Researcher: How does a nanobody grip a largely polar surface, where a helix runs into an acidic loop and bound water has to be displaced? The target is a putative quinol monooxygenase from Alphaproteobacteria.

Target: MFAVTVTFQVDPSQITPFKAAMRINAQSTLTQEEGCRQFDVCTTPERPSEVFLYEIYDNEAAFKSHMTTSHFEAFGQATKGMVISKDVKLFSEVQR

Starting nanobody, numbered sequentially rather than by an antibody scheme: QVQLQESGGGVVGPGGSLRLACAFSGRTDSLRALAWFRQTPGEERDFVAAILLASGFTSYGDFVEGRFTITRDNAKNTVNLQMNFLKPEDTADYYCAARQYRPNGYRYSYWGQGTQVTVSS

Modelled complex:
Amino acid sequence: MFAVTVTFQVDPSQITPFKAAMRINAQSTLTQEEGCRQFDVCTTPERPSEVFLYEIYDNEAAFKSHMTTSHFEAFGQATKGMVISKDVKLFSEVQR
Amino acid sequence: QVQLQESGGGVVGPGGSLRLACAFSGRTDSLRALAWFRQTPGEERDFVAAILLASGFTSYGDFVEGRFTITRDNAKNTVNLQMNFLKPEDTADYYCAARQYRPNGYRYSYWGQGTQVTVSS
């Protein structure tokens, strides 16, 4: 298994459309990609402009495939200019 | 513990229509998604369509181009794929697959036996 975490800091004026785009991206990933095992979108009221992703793939190749999908590209286009910062971390070992 | 059975495959001319059905049974309370995939010999499986059971969200592979519609019949525990404007390129074995919420679940882990769709010129 291969885990990916992403923390977005989003422009507060754009958080609502960002979350709508992310919902479509998450659902498309989970329905279309055989190699995606888990795709969680996490938020908290205490940090309303922060969005955290927890993603599990079969392996690194499955994650690389995810980044070539049309829904991944569509998410990037739909959220262009909305993201203040993005922190991505990759984990090659997952204990369950 | 989930059983999937496809039906509705057959032979049709170009531009024709077919309706595939996937009957699902067993421990269906843990199911997250039902999907259709297709495969031709020597090629990788292609994603066709899926429905999330909780929300009704549907998604389609790019090649579908609005020609197919996935629907759910809760009363019959079936998921159907209406395929319109069929092309020779749609010729394949069509598989129903299911994805669960379980912690040791991953990709689509339950698969039917497949149903052949042939679009002959």

Modeller: The structures and outcomes here are model predictions, plausible but unverified by measurement. At the start, binder Phe47, Ala50, Leu52 and Phe57 cover the target helix around Gln27 and Thr31, while binder Arg45 pairs with target Glu34.

Researcher: Which way do the binder mutations S55D and R99K move binding?

Modeller: Upward, in the prediction. Ser55 in CDR2 only grazes the target, whereas Asp55 forms a salt bridge with its Arg23 and a hydrogen bond to Gln27. In CDR3, Lys99 keeps the arginine's hydrogen bonds to the target backbone at Leu30, Glu33 and Cys36. Binder Arg107 loses its salt bridge to target Asp58. The aspartate's contacts may explain the gain, though neither mutation is tested alone. This variant becomes the parent.

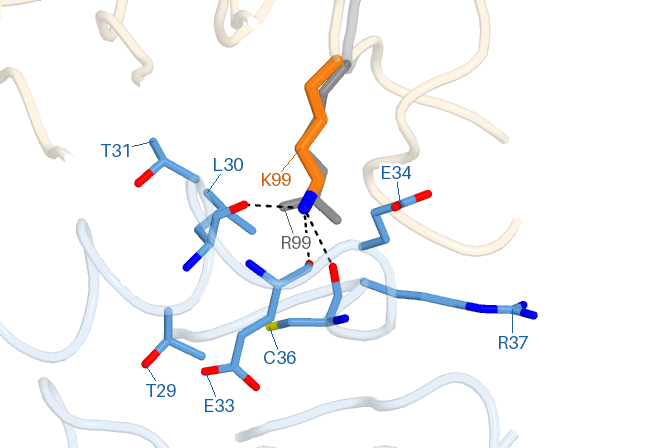
R99K near target Leu30, Glu33 and Cys36, with the old side chain gray, the new one orange and target residues blue. In every panel, a dashed line is a polar contact in that particular model; only those that persist from model to model count as bonds in the text.

Researcher: Does N104Y tend to improve or spoil binding?

Modeller: It seems to do neither in the model. Asn104 in CDR3 rests against target Met1. Tyrosine also reaches target Arg96, but binder Pro103 loses its backbone hydrogen bond there, perhaps cancelling the benefit. The parent stays.

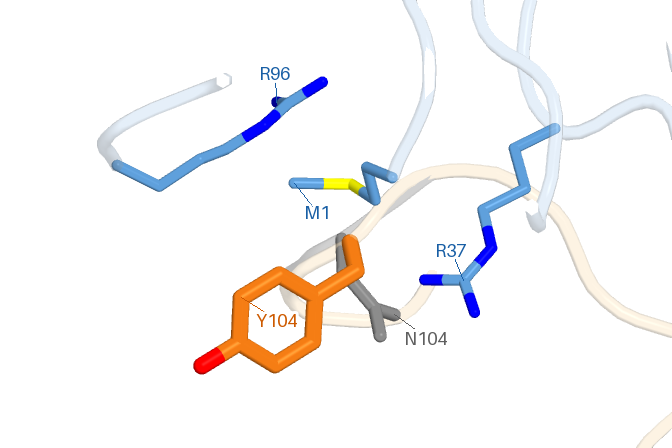
N104Y with target Met1, Arg37 and Arg96.

Researcher: Do R32S and F57I strengthen the hold?

Modeller: No, predicted binding gets much weaker. In the parent, Arg32 in CDR1 lies against target Leu30, and Phe57 in CDR2 against Gln27. With both shortened, the model cannot place the binder reliably, and either mutation could be responsible.

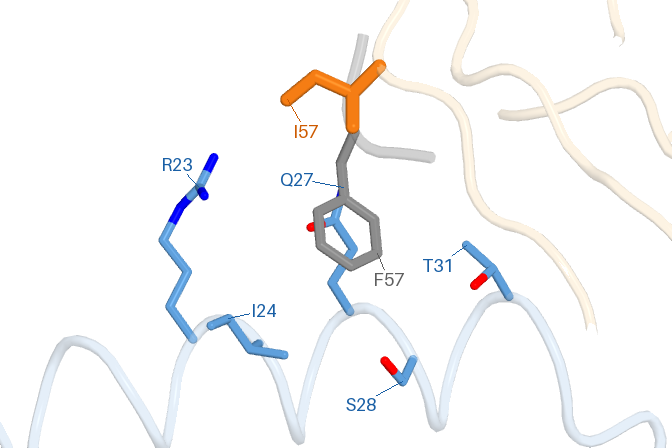
F57I with target Ile24, Gln27 and Thr31.

Researcher: Does F57S alone leave binding intact?

Modeller: No, it is predicted to impair it severely, leaving no dependable arrangement of the complex. A broad ring can shield target Gln27 from water, and I infer that the small, polar serine leaves too much of that surface uncovered.

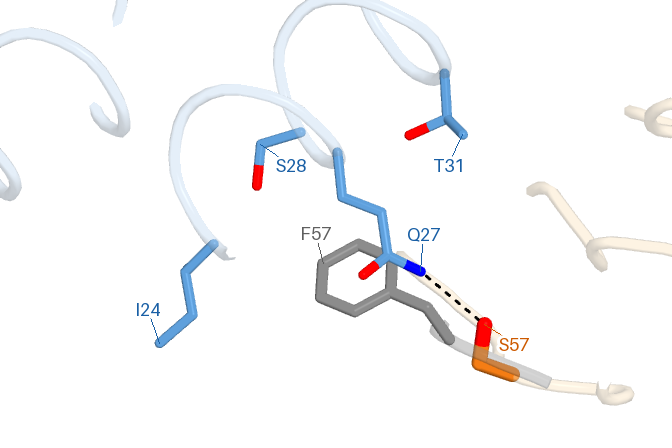
F57S with target Ile24, Gln27, Ser28 and Thr31.

Researcher: Will the target be bound less tightly after N104H and Y108R?

Modeller: Yes, far less tightly, by prediction. His104 gives up target Met1 and only brushes Arg96. Tyr108 in CDR3 hydrogen-bonds to the backbone of target Thr31 and leans on Glu34, but arginine finds no lasting partner. The binder shifts, and although Lys99 now pairs with Glu34, Arg45 no longer does. I suspect the lost tyrosine, without being able to separate the two.

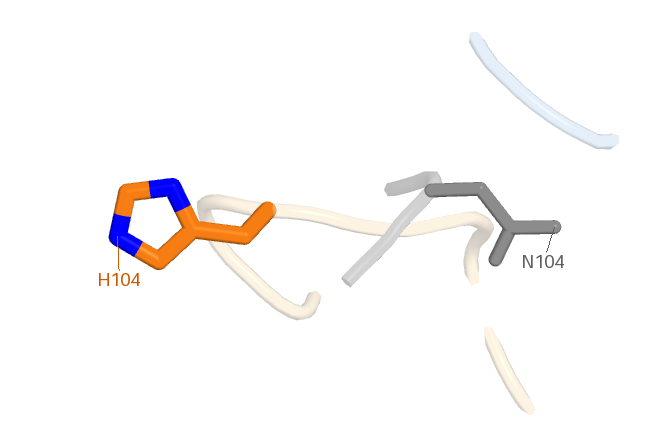
N104H, with the old binder laid onto the new pose and no target residue close enough to draw.

Researcher: In what direction do A50G and G105N move binding?

Modeller: Downward, as modelled. Glycine lacks the methyl that Ala50 in CDR2 sets against target Thr31. Asn105 in CDR3, like the glycine before it, hardly meets the target. Despite new contacts nearby, binder Lys99 loses its bonds to the target backbone at Glu33 and Cys36, which may contribute.

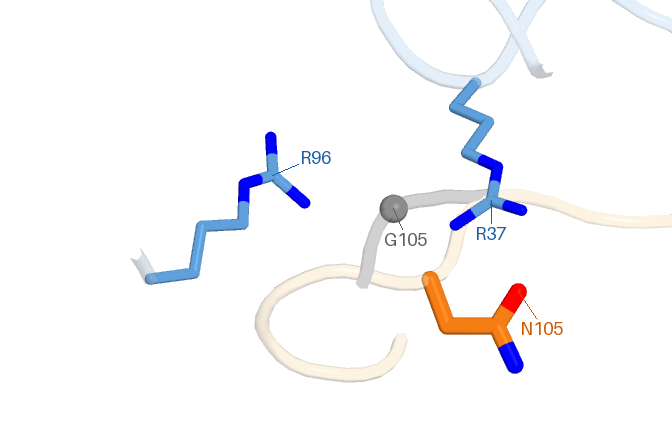
G105N with target Arg37 and Arg96.

Researcher: Do L52N and N104Q improve or spoil it?

Modeller: Neither, apparently: predicted binding is about level. Leu52 in CDR2 covers target Gln27 and Thr31, whereas asparagine hydrogen-bonds to Gln27. Gln104 exchanges contact with target Met1 for a backbone hydrogen bond to Arg37. The polar gains may offset the lost packing. The parent is unchanged.

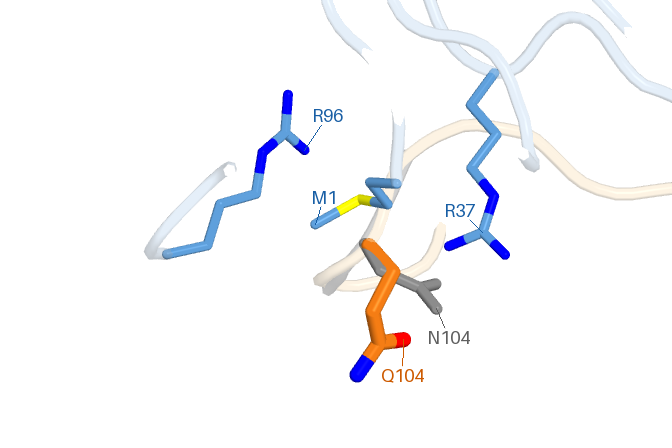
N104Q with target Met1, Arg37 and Arg96.

Researcher: Does F57S with Y106T strengthen binding?

Modeller: No, it is expected to be much weaker, with no trustworthy placement. Besides the ring against target Gln27, this removes Tyr106 in CDR3, which touches target Leu30 and bonds backbone to backbone with Arg37. F57S does comparable damage alone, so we learn little about threonine.

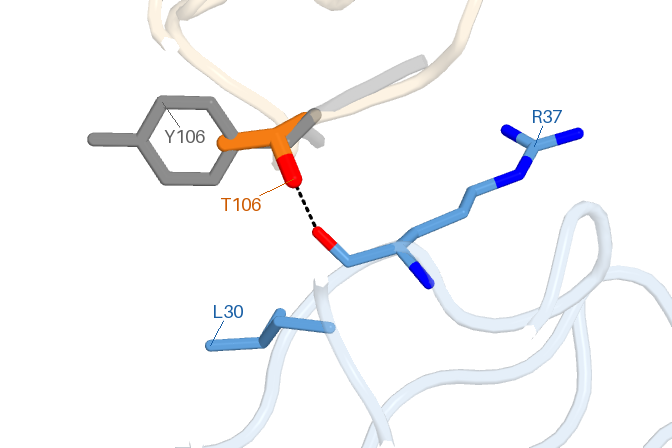
Y106T with target Leu30 and Arg37.

Researcher: Does Y101L leave binding intact?

Modeller: Yes, and it improves the prediction. Neither tyrosine nor leucine at this CDR3 position touches the target consistently, so the contacts do not explain the gain. Leu101 joins the parent.

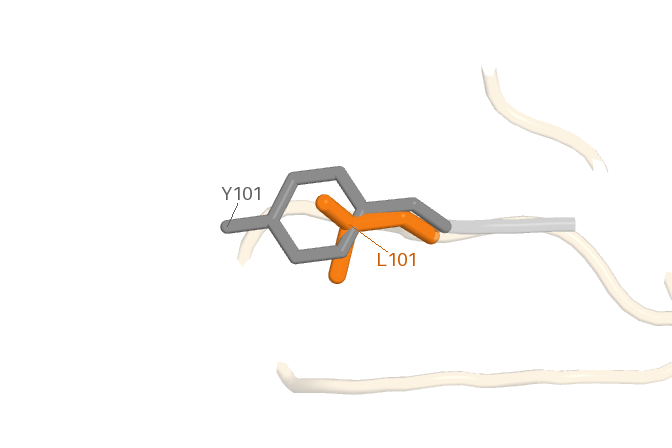
Y101L, with no target residue close enough to draw.

Researcher: Is the target held less tightly after R107L and Y108H?

Modeller: Yes, much less tightly in the model. Arg107 in CDR3 sits near the like charge of target Arg37. Leucine packs against that residue instead and bonds to its backbone, while His108 also hydrogen-bonds to it. But Tyr108's contacts with target Thr31 and Glu34 vanish, as do those of framework Phe37 and Arg45 with Glu34 and Phe47 with Thr31. The gains at Arg37 seem a poor exchange.

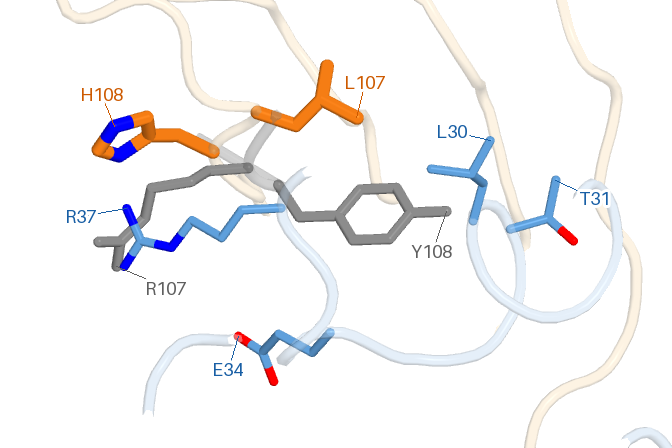
R107L and Y108H with target Leu30, Thr31, Glu34 and Arg37.

Researcher: Which way does F57S with P103Q move binding?

Modeller: Sharply downward, in the prediction. Ser57 hydrogen-bonds to target Gln27, and Gln103 makes a backbone hydrogen bond to target Arg96, which proline only skims. Yet binder Phe47 and Ala50 leave Thr31, and Asp55 loses Arg23. A hydrogen bond appears unable to replace the ring.

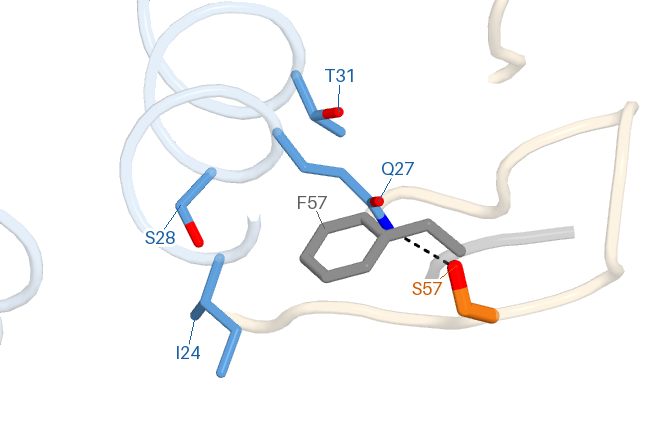
F57S with target Ile24, Gln27, Ser28 and Thr31.

Researcher: Do A33S and A50L tend to help or harm?

Modeller: They harm predicted binding greatly, and the complex becomes uncertain. Ala33 in CDR1 lies just within reach of target Thr31, and Ala50 sits against it. Leucine may crowd that spot, though serine could share the blame.

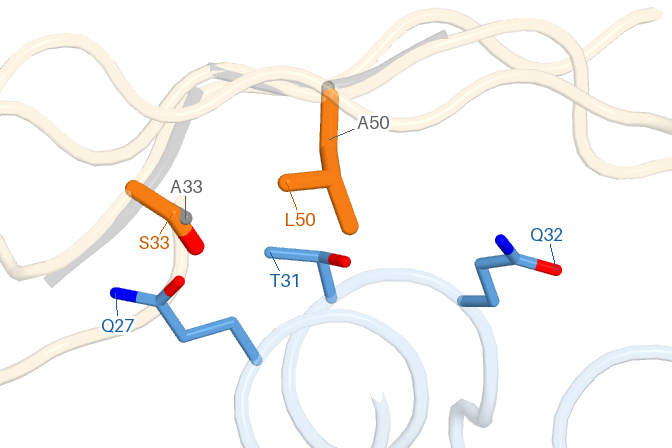
A50L and A33S, with the variant laid onto the earlier pose, beside target Gln27, Thr31 and Gln32.

Researcher: Do N104V and R107F strengthen the hold?

Modeller: No, the modelled hold is much weaker. Val104 moves from target Met1 to Arg96, adding packing and a backbone hydrogen bond. Phe107 removes the like charge near target Arg37 but makes no lasting contact. These contacts do not account for the drop.

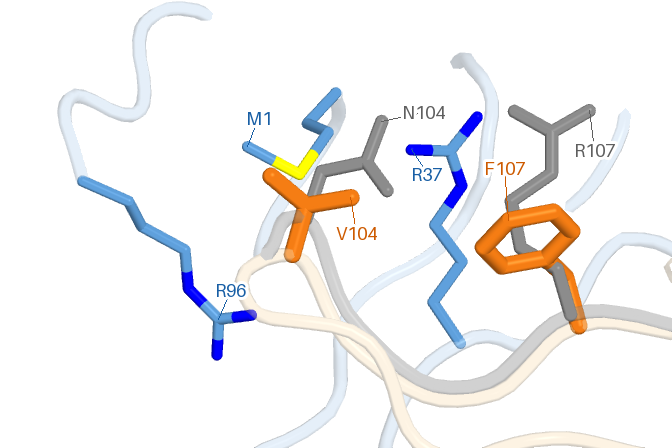
N104V and R107F with target Met1, Arg37 and Arg96.

Researcher: Do A50T and Y106V leave binding intact?

Modeller: No, they impair it heavily, and the prediction offers no reliable complex. Threonine adds a branch where Ala50 meets target Thr31, and valine removes the ring beside target Leu30. Either could matter.

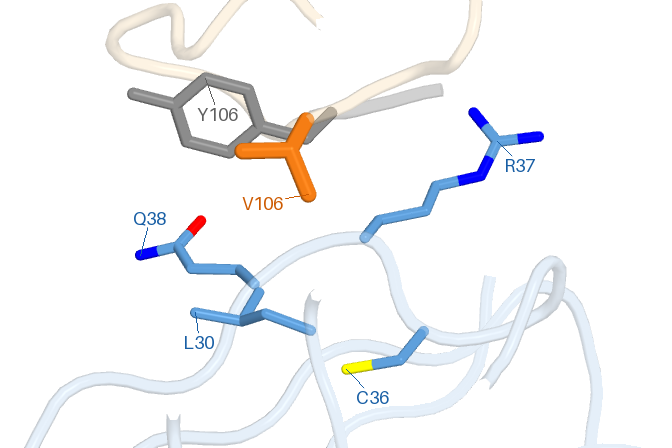
Y106V with target Leu30, Cys36, Arg37 and Gln38.

Researcher: Will binding be looser after D55Y and F57T?

Modeller: Yes, it is predicted to be far looser, with no convincing placement. Tyrosine cannot supply Asp55's charge to target Arg23, and threonine offers Gln27 much less surface than Phe57. Both losses plausibly contribute.

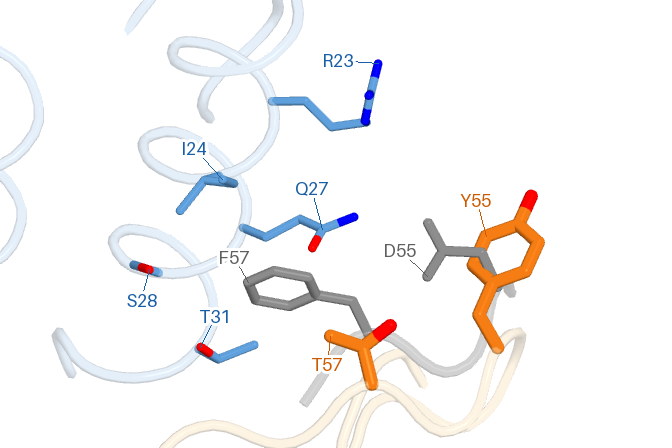
F57T and D55Y with target Arg23, Ile24, Gln27 and Thr31.

Researcher: In what direction do R32F and L52I move binding?

Modeller: Upward, as computed. Phe32 lies against target Leu30, as arginine does, and Ile52 keeps leucine's contacts with target Gln27 and Thr31. The partners are unchanged, so a better nonpolar fit is only an inference, and the credit cannot be divided. Both mutations are kept.

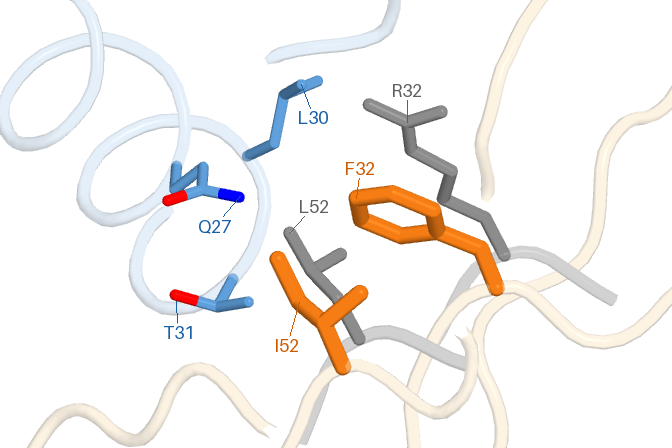
L52I and R32F with target Gln27, Leu30 and Thr31.

Researcher: Which design comes out best overall?

Modeller: That one, carrying R32F, L52I, S55D, R99K and Y101L. It is predicted to bind far better than the start, with a confidently modelled interface.

Final nanobody: QVQLQESGGGVVGPGGSLRLACAFSGRTDSLFALAWFRQTPGEERDFVAAIILADGFTSYGDFVEGRFTITRDNAKNTVNLQMNFLKPEDTADYYCAAKQLRPNGYRYSYWGQGTQVTVSS

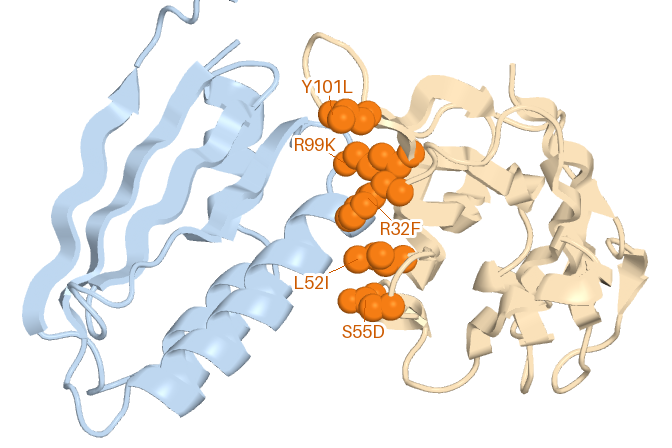
The whole final complex, with the target pale blue, the binder pale orange and side chains that differ from the start as orange spheres.

Researcher: So what does this target want from a binder?

Modeller: The predictions favor close cover of its helix: binder Phe57 against Ile24 and Gln27, Phe32 against Leu30, and Phe47, a small Ala50 and Ile52 around Thr31. They favor complementary charges, with binder Asp55 facing Arg23, Arg45 facing Glu34, and Lys99 bonding to the backbone where the helix ends. Binder Tyr108 spans Thr31 and Glu34, and Tyr106 lies along Arg37. Away from the contacts, leucine beats tyrosine at binder position 101, while 104 tolerates tyrosine or, alongside L52N, glutamine.

The clearest thing to avoid is trading Phe57 for a small polar residue. Resizing Ala50 or replacing Tyr106, Arg107 or Tyr108 also fares poorly in the model, though only paired mutations test those positions.